# Nanobody design against archaeal peptidyl-tRNA hydrolase

Target, an archaeal peptidyl-tRNA hydrolase: MKQAIVVRKDLKMKCGKIAGQVAHASLISYREQVKKDNDKAWCWVFRNQPKIVLKVRSEEEIKSVESKCKKLGVNCALVHDAGKTQIEPNTLTAIGIGPDEDDIIDSIVEDLKLL

Starting nanobody, numbered sequentially along the chain: DVQLVESGGGLVQAGGSLRLSCAASGFTLPNYIVYWGRQAPGKGREWVSGINEQLGLIAYASSVKGRFTISRDNAKNTLYLQMNNLKPEDTALYYCVKVDQRWSESRVGYRSIDYWGQGTQVTVSS

This is the structural model for those sequences.
């Protein structure tokens, strides 16, 4: 069980902003998983909530990741920034994936680089 | 060597009780995440109950909450599962699992390598 979060590095967000977007993605993805499969969500919490953070360089790469999730029936949640700091309003900044089985998460993100 | 040996399974009537034991060797139970899982015929593996000492958490699957109680005897290095008010849908192979999580840059960060016991069969007749 692990959760993956993919962030856009091309937006040139400072590390504090990136950390905030990662936190949003993690929470939203978890809350959606509780609604869809509560036992899977609790299994992840029980296993100390392991997380991996990966980077991409475009909105299109985030959308590609979302498509993989939907094709495999894996929970994911997009994060858009409200535009209050550093970047344009309603900008896609990250995607939270799972939490789900390690093999499933890896099949979605194995070609991406860790942040 | 890590070993997990389950016992206490058997055939029981619906509404009955069983107590499962998991004797651990090669590691100290309180230092690790250990849990009970089960696999019913024709179904995937599911977690049942576990103890996470670091989080101060005892957790149960919704399907067994209020009927099953997990406990641990540190002197005997043994995990227990008291199962009350058993139902036919509780029929499964029950096993204990030691969680081993490893970080690797070449394996996309975290990856679990879990140690599994052989399991003990529980059969609940109607």
């Amino acid at each position: 069980m692990k959760q993956a979060i993919v962030v856009r590095k091309d937006l040139k967000m400072k590390c504090g902003k990136i950390a905030g977007q990662v936190a949003h993605a993690s929470l939203i993805s978890y809350r959606e998983q509780v609604k869809k499969d509560n036992d899977k969500a609790w299994c992840w919490v029980f296993r100390n909530q392991p997380k991996i953070v990966l980077k991409v360089r475009s909105e299109e790469e985030i959308k590609s990741v979302e498509s993989k999730c939907k094709k495999l029936g894996v929970n994911c949640a997009l994060v858009h920034d409200a535009g209050k700091t550093q970047i344009e309003p309603n900008t896609l900044t990250a995607i939270g994936i799972g939490p789900d089985e390690d093999d499933i998460i890896d099949s979605i993100v194995e070609d991406l680089k860790l942040l | 060597d890590v070993q997990l040996v389950e016992s206490g399974g058997g055939l029981v009537q619906a509404g009955g009780s069983l107590r499962l034991s998991c004797a651990a060797s090669g590691f100290t139970l309180p230092n690790y995440i250990v849990y009970w899982g089960r696999q019913a015929p024709g179904k995937g593996r599911e977690w049942v109950s576990g103890i996470n000492e670091q989080l101060g958490l005892i957790a149960y699957a919704s399907s067994v909450k209020g009927r099953f109680t997990i406990s641990r005897d540190n002197a005997k290095n043994t995990l227990y599962l008291q199962m009350n008010n058993l139902k036919p849908e509780d029929t499964a192979l029950y096993y204990c699992v030691k969680v081993d999580q490893r970080w690797s840059e070449s394996r996309v960060g975290y990856r679990s390598i879990d140690y599994w016991g052989q399991g003990t069969q529980v059969t609940v007749s109607s």

Every structure and binding effect described here was computed rather than measured.

## The CDR loops and the target's charged residues

Step 1 applied I51->Y + G109->E + D114->Q to the starting nanobody, the first reference, and was computed to be unfavorable. Binder D114 had formed a salt bridge with target R47, while I51 and G109 had only grazed the target. The variant could not be placed reliably, so its contacts were unknown. Losing the charge opposite R47 was a plausible cost, but the mutations were not separated.

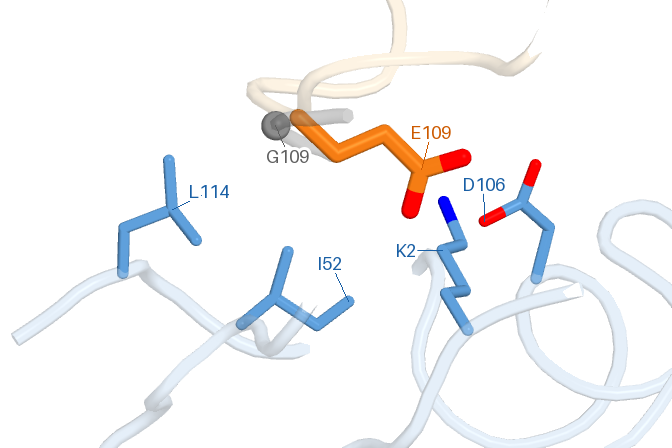
G109->E, overlaid on the earlier pose near target K2, I52, D106 and L114, with the old side chain gray, the new one orange and target residues blue. The close-ups each come from a single predicted structure, whose polar contacts are dashed; the discussion ignores those that don't recur across predictions.

In step 2, R111->E was neutral by the score and was not kept. The arginine's salt bridges with target D103 and D106 disappeared, as did the backbone hydrogen bond from binder S112 to target D102, and the glutamate found no lasting partner. Tolerance of a charge reversal suggested that these salt bridges added little overall.

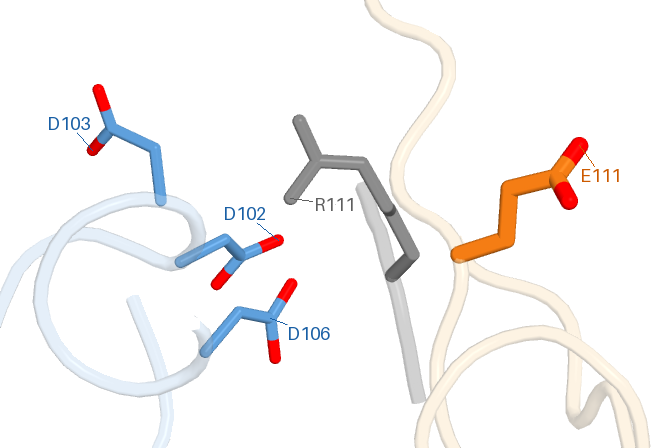
R111->E beside target D102, D103 and D106.

Step 3, N31->D in CDR1, outperformed the reference in silico and replaced it. Neither asparagine nor aspartate held a persistent contact with the target, so the contacts did not explain the gain.

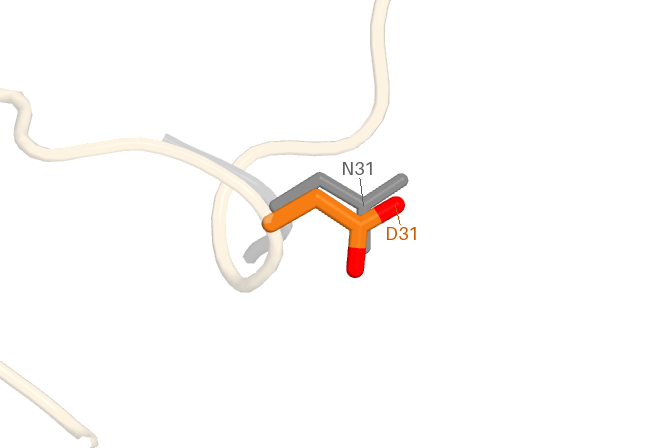
N31->D, with no target residue near enough to draw.

## CDR3 near target K2 and D102

V108->P, in step 4, was predicted to stabilize the complex and was carried forward. Valine had packed against target D106 and made a backbone hydrogen bond to target K2, whereas proline only brushed these residues and I52. However, neighboring binder R107 now lay against target V109 and E110 and hydrogen-bonded to the V109 backbone. Proline restricts the backbone, so it may have favored a loop shape that brought the arginine onto the target.

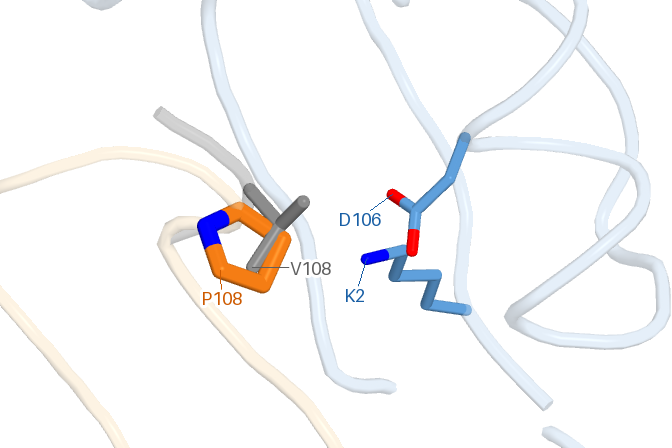
V108->P beside target K2 and D106.

Step 5 made S112->G, and the predicted effect was strongly negative. The serine had hydrogen-bonded to target R47 and D102, also reaching D102 through its backbone. Glycine kept none of this, and hydrogen bonds from binder Y35 and Q101 to target R47, and from binder R107 to target V109, also vanished. Removing the hydroxyl and adding flexibility probably loosened CDR3 well beyond this position.

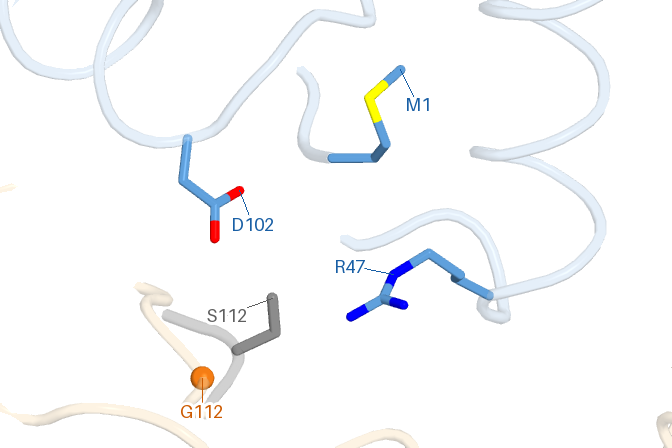
S112->G among target M1, R47 and D102.

## Target V45 to Q49 and the C-terminal stretch

In step 6, N52->W + E105->M + D114->Y was far inferior by the score. Binder N52 had rested against target F46 and hydrogen-bonded to its backbone and to N48; tryptophan instead met target V45 in a shifted pose. Binder Y114 replaced the salt bridge to target R47 with packing and a bond to its backbone, and M105 lost the glutamate's faint touch on target L114. New packing elsewhere apparently did not offset the disrupted polar contacts, though no single mutation could be blamed.

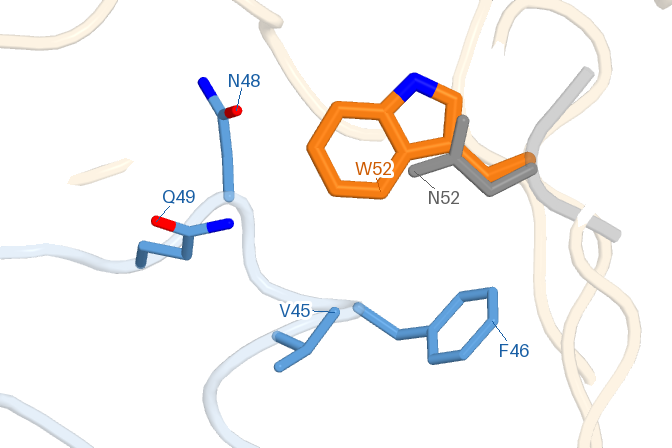
N52->W near target V45, F46, N48 and Q49, with the old binder overlaid on the new pose.

Step 7, L55->I in CDR2, left predicted stability about the same, and the reference stood. Leucine had skimmed target V45, F46 and N48, and isoleucine still skimmed V45 and N48, while binder R107 lost its packing against target V109. A similarly sized aliphatic side chain seemed acceptable at this loose contact.

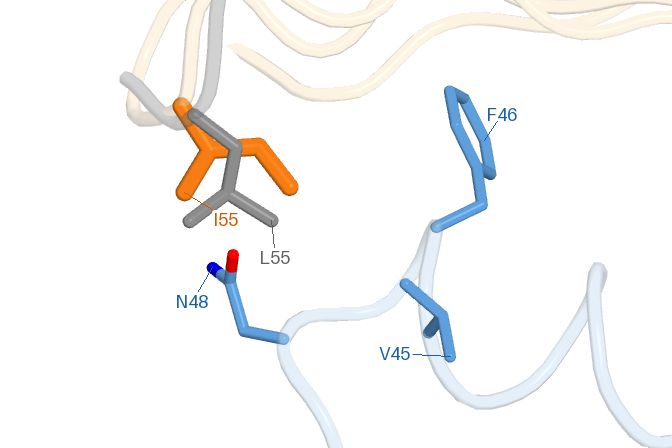
L55->I beside target V45, F46 and N48.

Q54->L + R107->G + P108->E underperformed in silico in step 8. Binder R107 had hydrogen-bonded to the backbone of target V109, E110 and L112 and lain against V109, E110 and L114; glycine retained only a trace of contact with L114. Binder E108 pressed against target D106, bringing like charges together, while binder position 54 stayed marginal at target N48. Either the missing arginine or the repulsion could have accounted for the loss.

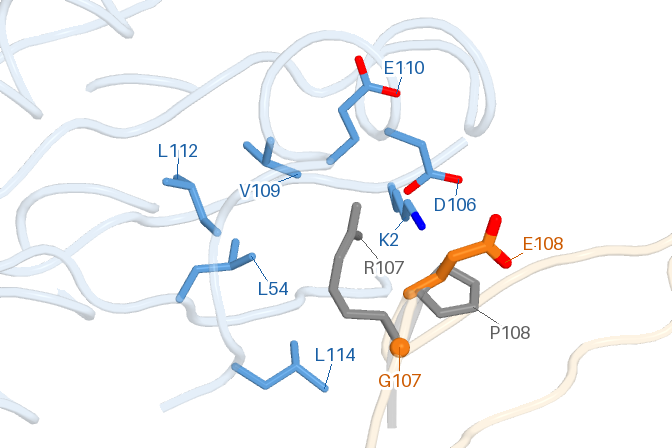
R107->G + P108->E near target K2, D106, V109, E110, L112 and L114.

Step 9 combined V34->D + L55->Q + G109->M and was predicted to destabilize the complex. Where contacts had been slight, binder Q55 hydrogen-bonded to target N48, Q49 and the V45 backbone, and binder M109 packed against target I52. Meanwhile, binder W103 lost its packing with target P50, and R107 with target V109 and L114. Binder position 34 still hardly reached target F46, but it usually faces a nanobody's core, where a charge could be costly. Added hydrogen bonds did not guarantee a gain.

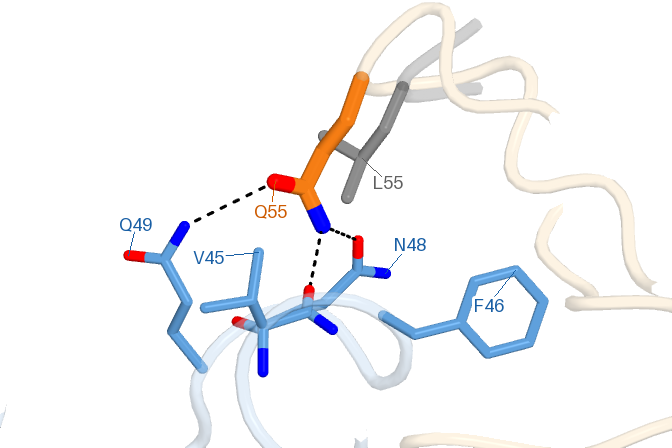
L55->Q beside target V45, F46, N48 and Q49.

## The rim and the patch around target F46 and R47

In step 10, E53->D made no appreciable difference to the score and was dropped. Neither acid engaged the target steadily, which fitted the indifference to a shorter side chain of the same charge.

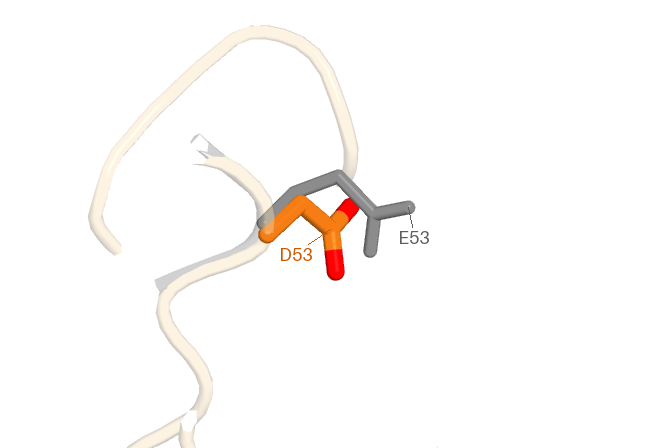
E53->D, with no target residue within drawing range.

Step 11, G50->N + E105->Q + D114->E, was computed to be neutral, so the reference remained. Binder E114 preserved the salt bridge to target R47, N50 turned a glancing contact into a hydrogen bond to the backbone of target F46, and Q105 stayed at the fringe of target L114. Binder W47, L55 and A59 gained packing while I33, Y35 and V99 lost some, and these changes may have cancelled out.

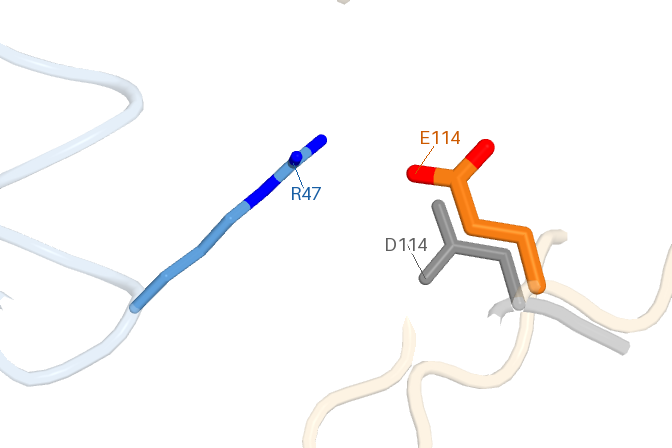
D114->E opposite target R47.

For I51->F + Y110->E + S112->G, step 12, the predicted effect was large and negative. Binder Y110 had covered target K2 and P50 and bonded to K2 through its backbone, S112 had linked target R47 and D102, and I51 had scarcely met target F46. No dependable pose emerged for the variant. S112->G had been very unfavorable alone and might have sufficed here.

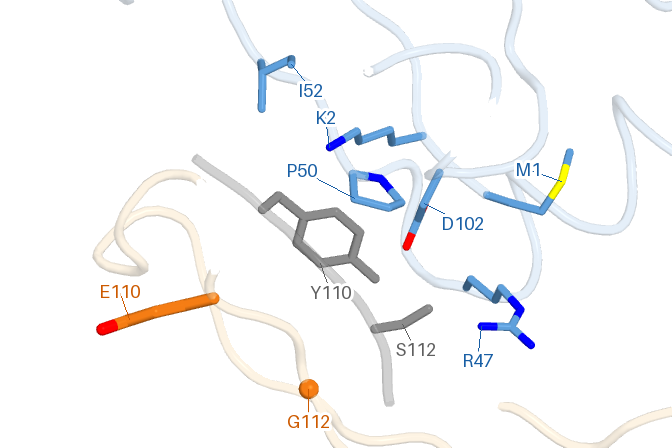
Y110->E + S112->G, overlaid on the earlier pose near target K2, R47, P50 and D102.

Step 13 tested N52->T alone, which underperformed by a wide margin in silico. With threonine, the nanobody had no convincing placement on the target. The shorter, branched side chain probably could not reproduce the amide's hydrogen bonds to target N48 and the F46 backbone. Together with the tryptophan variant, this pointed to a need for asparagine's particular reach and polar geometry.

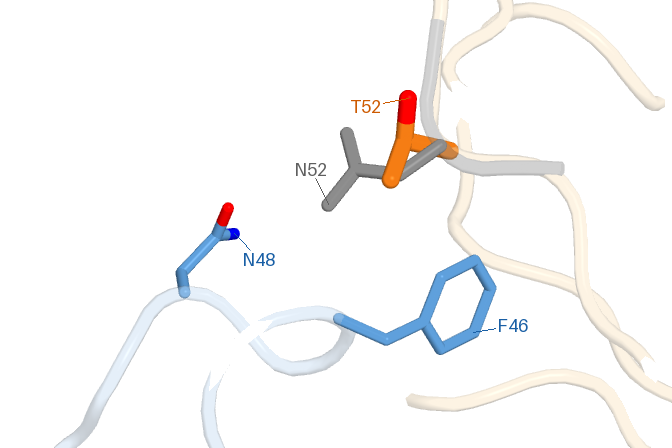
N52->T, overlaid on the earlier pose beside target F46 and N48.

## CDR3 along target P50 and L114

D100->E + E105->G + S106->G, in step 14, was level with the reference by the score and was not adopted. Binder position 100 had no regular partner before or after, and positions 105 and 106 continued to graze target L114. Binder W47 and W103 gained packing with target W42 and K51 respectively, while R107 lost it with target V109 and L114. The removed side chains appeared dispensable.

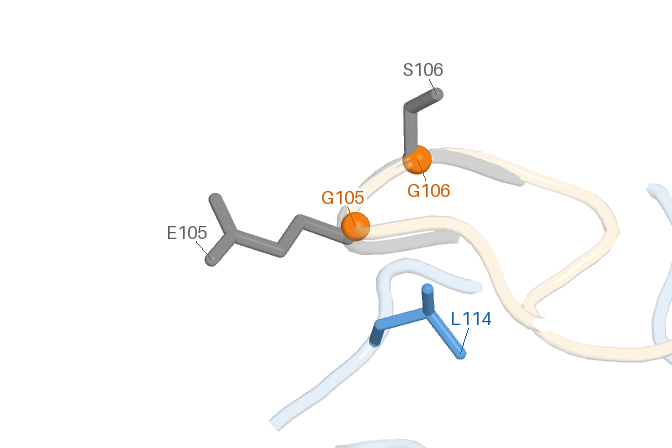
E105->G + S106->G near target L114.

Step 15 introduced V34->T + D100->E + W103->Y, which was superior by the score and became the reference. Binder W103 had packed against target P50, whereas tyrosine only brushed P50 and K51. Binder T34 remained marginal at target F46, and E100 stayed unengaged. Elsewhere, binder Q101 gained a hydrogen bond to target N48 and Y110 settled against target D102, while S112 lost its bond to target R47. CDR3 may have seated better, but the gain could not be assigned to any one mutation.

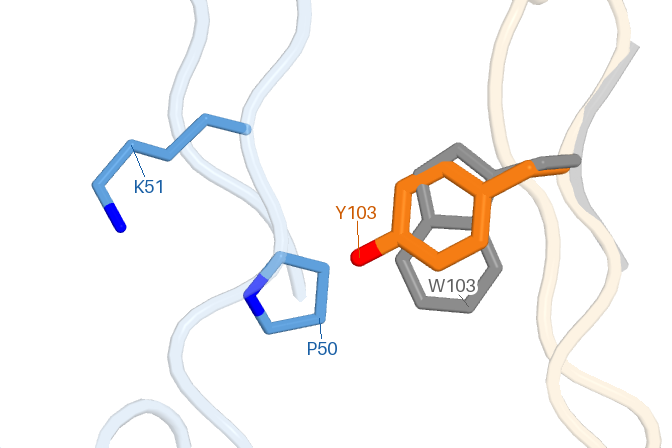
W103->Y beside target P50 and K51.

In step 16, Y110->R was predicted to destabilize the complex severely. The backbone hydrogen bond to target K2 survived, but the ring's packing against target K2, P50 and D102 did not. Binder R111 now sat near the like-charged target K2, and hydrogen bonds from binder Q101 to target N48 and from S112 to target D102 were lost. The aromatic ring likely supported the surrounding loop in a way that a flexible cation could not.

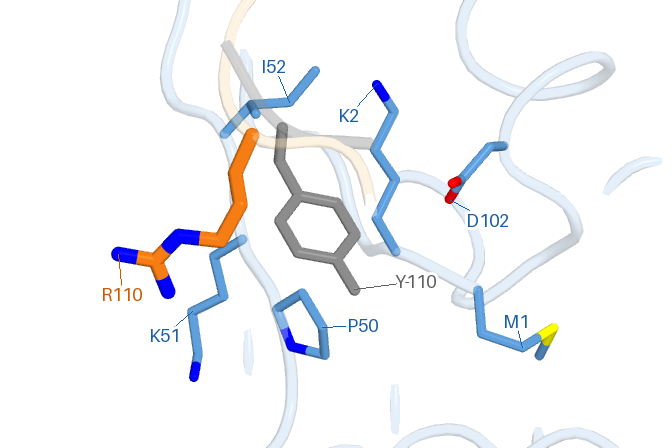
Y110->R among target K2, P50, I52 and D102.

## Contacts beside target N48 and I52

Step 17, L55->F, was computed to be unfavorable. Phenylalanine packed against target N48, which leucine had only skimmed, and binder S62 gained hydrogen bonding to target D39. However, binder Q101 lost its bond to N48. Since isoleucine had been tolerated, the larger ring may have crowded this polar site.

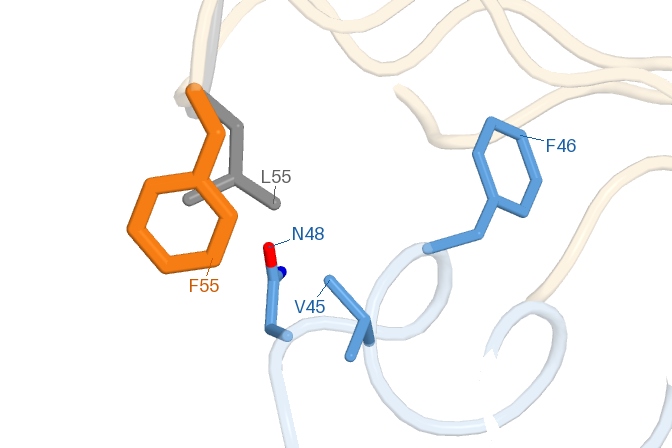
L55->F beside target V45, F46 and N48.

G109->K, in step 18, was greatly inferior by the score. Glycine had lightly touched target I52 and L114; lysine lay against target L54 and L114 and hydrogen-bonded to the L112 backbone. In exchange, binder R107 lost its bond to the backbone of target V109 and its packing with target L114, and Q101 lost its bond to target N48. A long side chain here probably competed with R107, consistent with the unfavorable combinations containing glutamate or methionine.

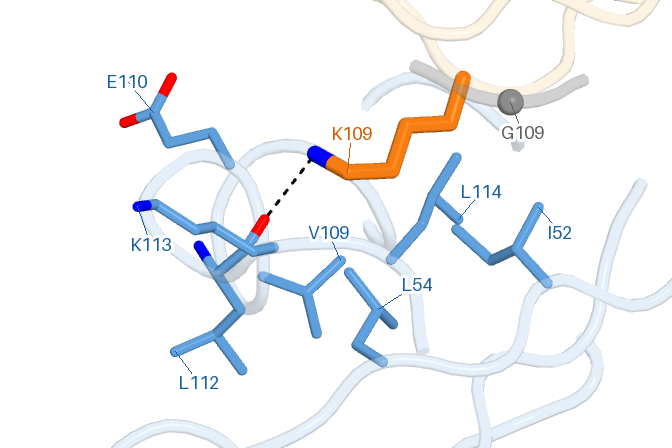
G109->K near target I52, L54, V109, L112 and L114.

## The whole interface

The best design came from step 15 and carried N31->D + V34->T + D100->E + W103->Y + V108->P. It far outperformed the start in silico, although its interface was modelled with only moderate confidence.

Final nanobody: DVQLVESGGGLVQAGGSLRLSCAASGFTLPDYITYWGRQAPGKGREWVSGINEQLGLIAYASSVKGRFTISRDNAKNTLYLQMNNLKPEDTALYYCVKVEQRYSESRPGYRSIDYWGQGTQVTVSS

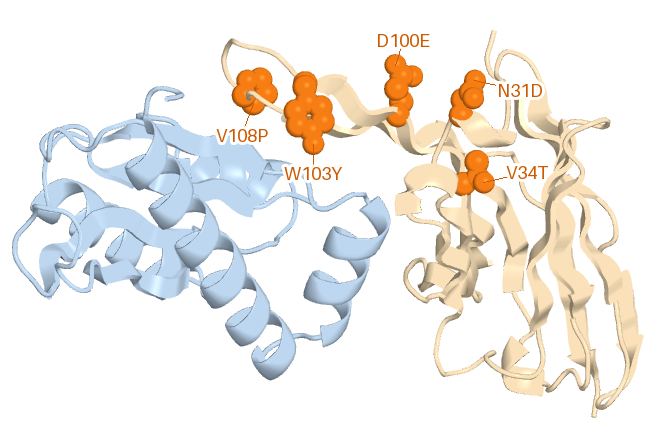
The final complex, with the target pale blue, the binder pale orange and side chains that differ from the start as orange spheres.

Around target F46, R47 and N48, the predictions favored asparagine at binder position 52, with aliphatic packing from binder I33, L57 and V99 and hydrogen bonds from Q54 and Q101. An acid at binder position 114, whether aspartate or glutamate, maintained the salt bridge to target R47, though it was never mutated alone.

Further along the interface, they favored binder Y110's ring against target K2, P50 and D102, and binder S112's hydroxyl at D102. For the target's C-terminal stretch, the preferred binder motif was R107 to bond the backbone, a rigid P108 and a small G109. Binder D31 helped without a visible contact, whereas the charge of binder R111 seemed to matter little.

The predictions argued against replacing binder N52, Y110 or S112, and against an aromatic ring at 55 or a long side chain at 109. New contacts tended not to pay when they displaced those already holding CDR3 against the target.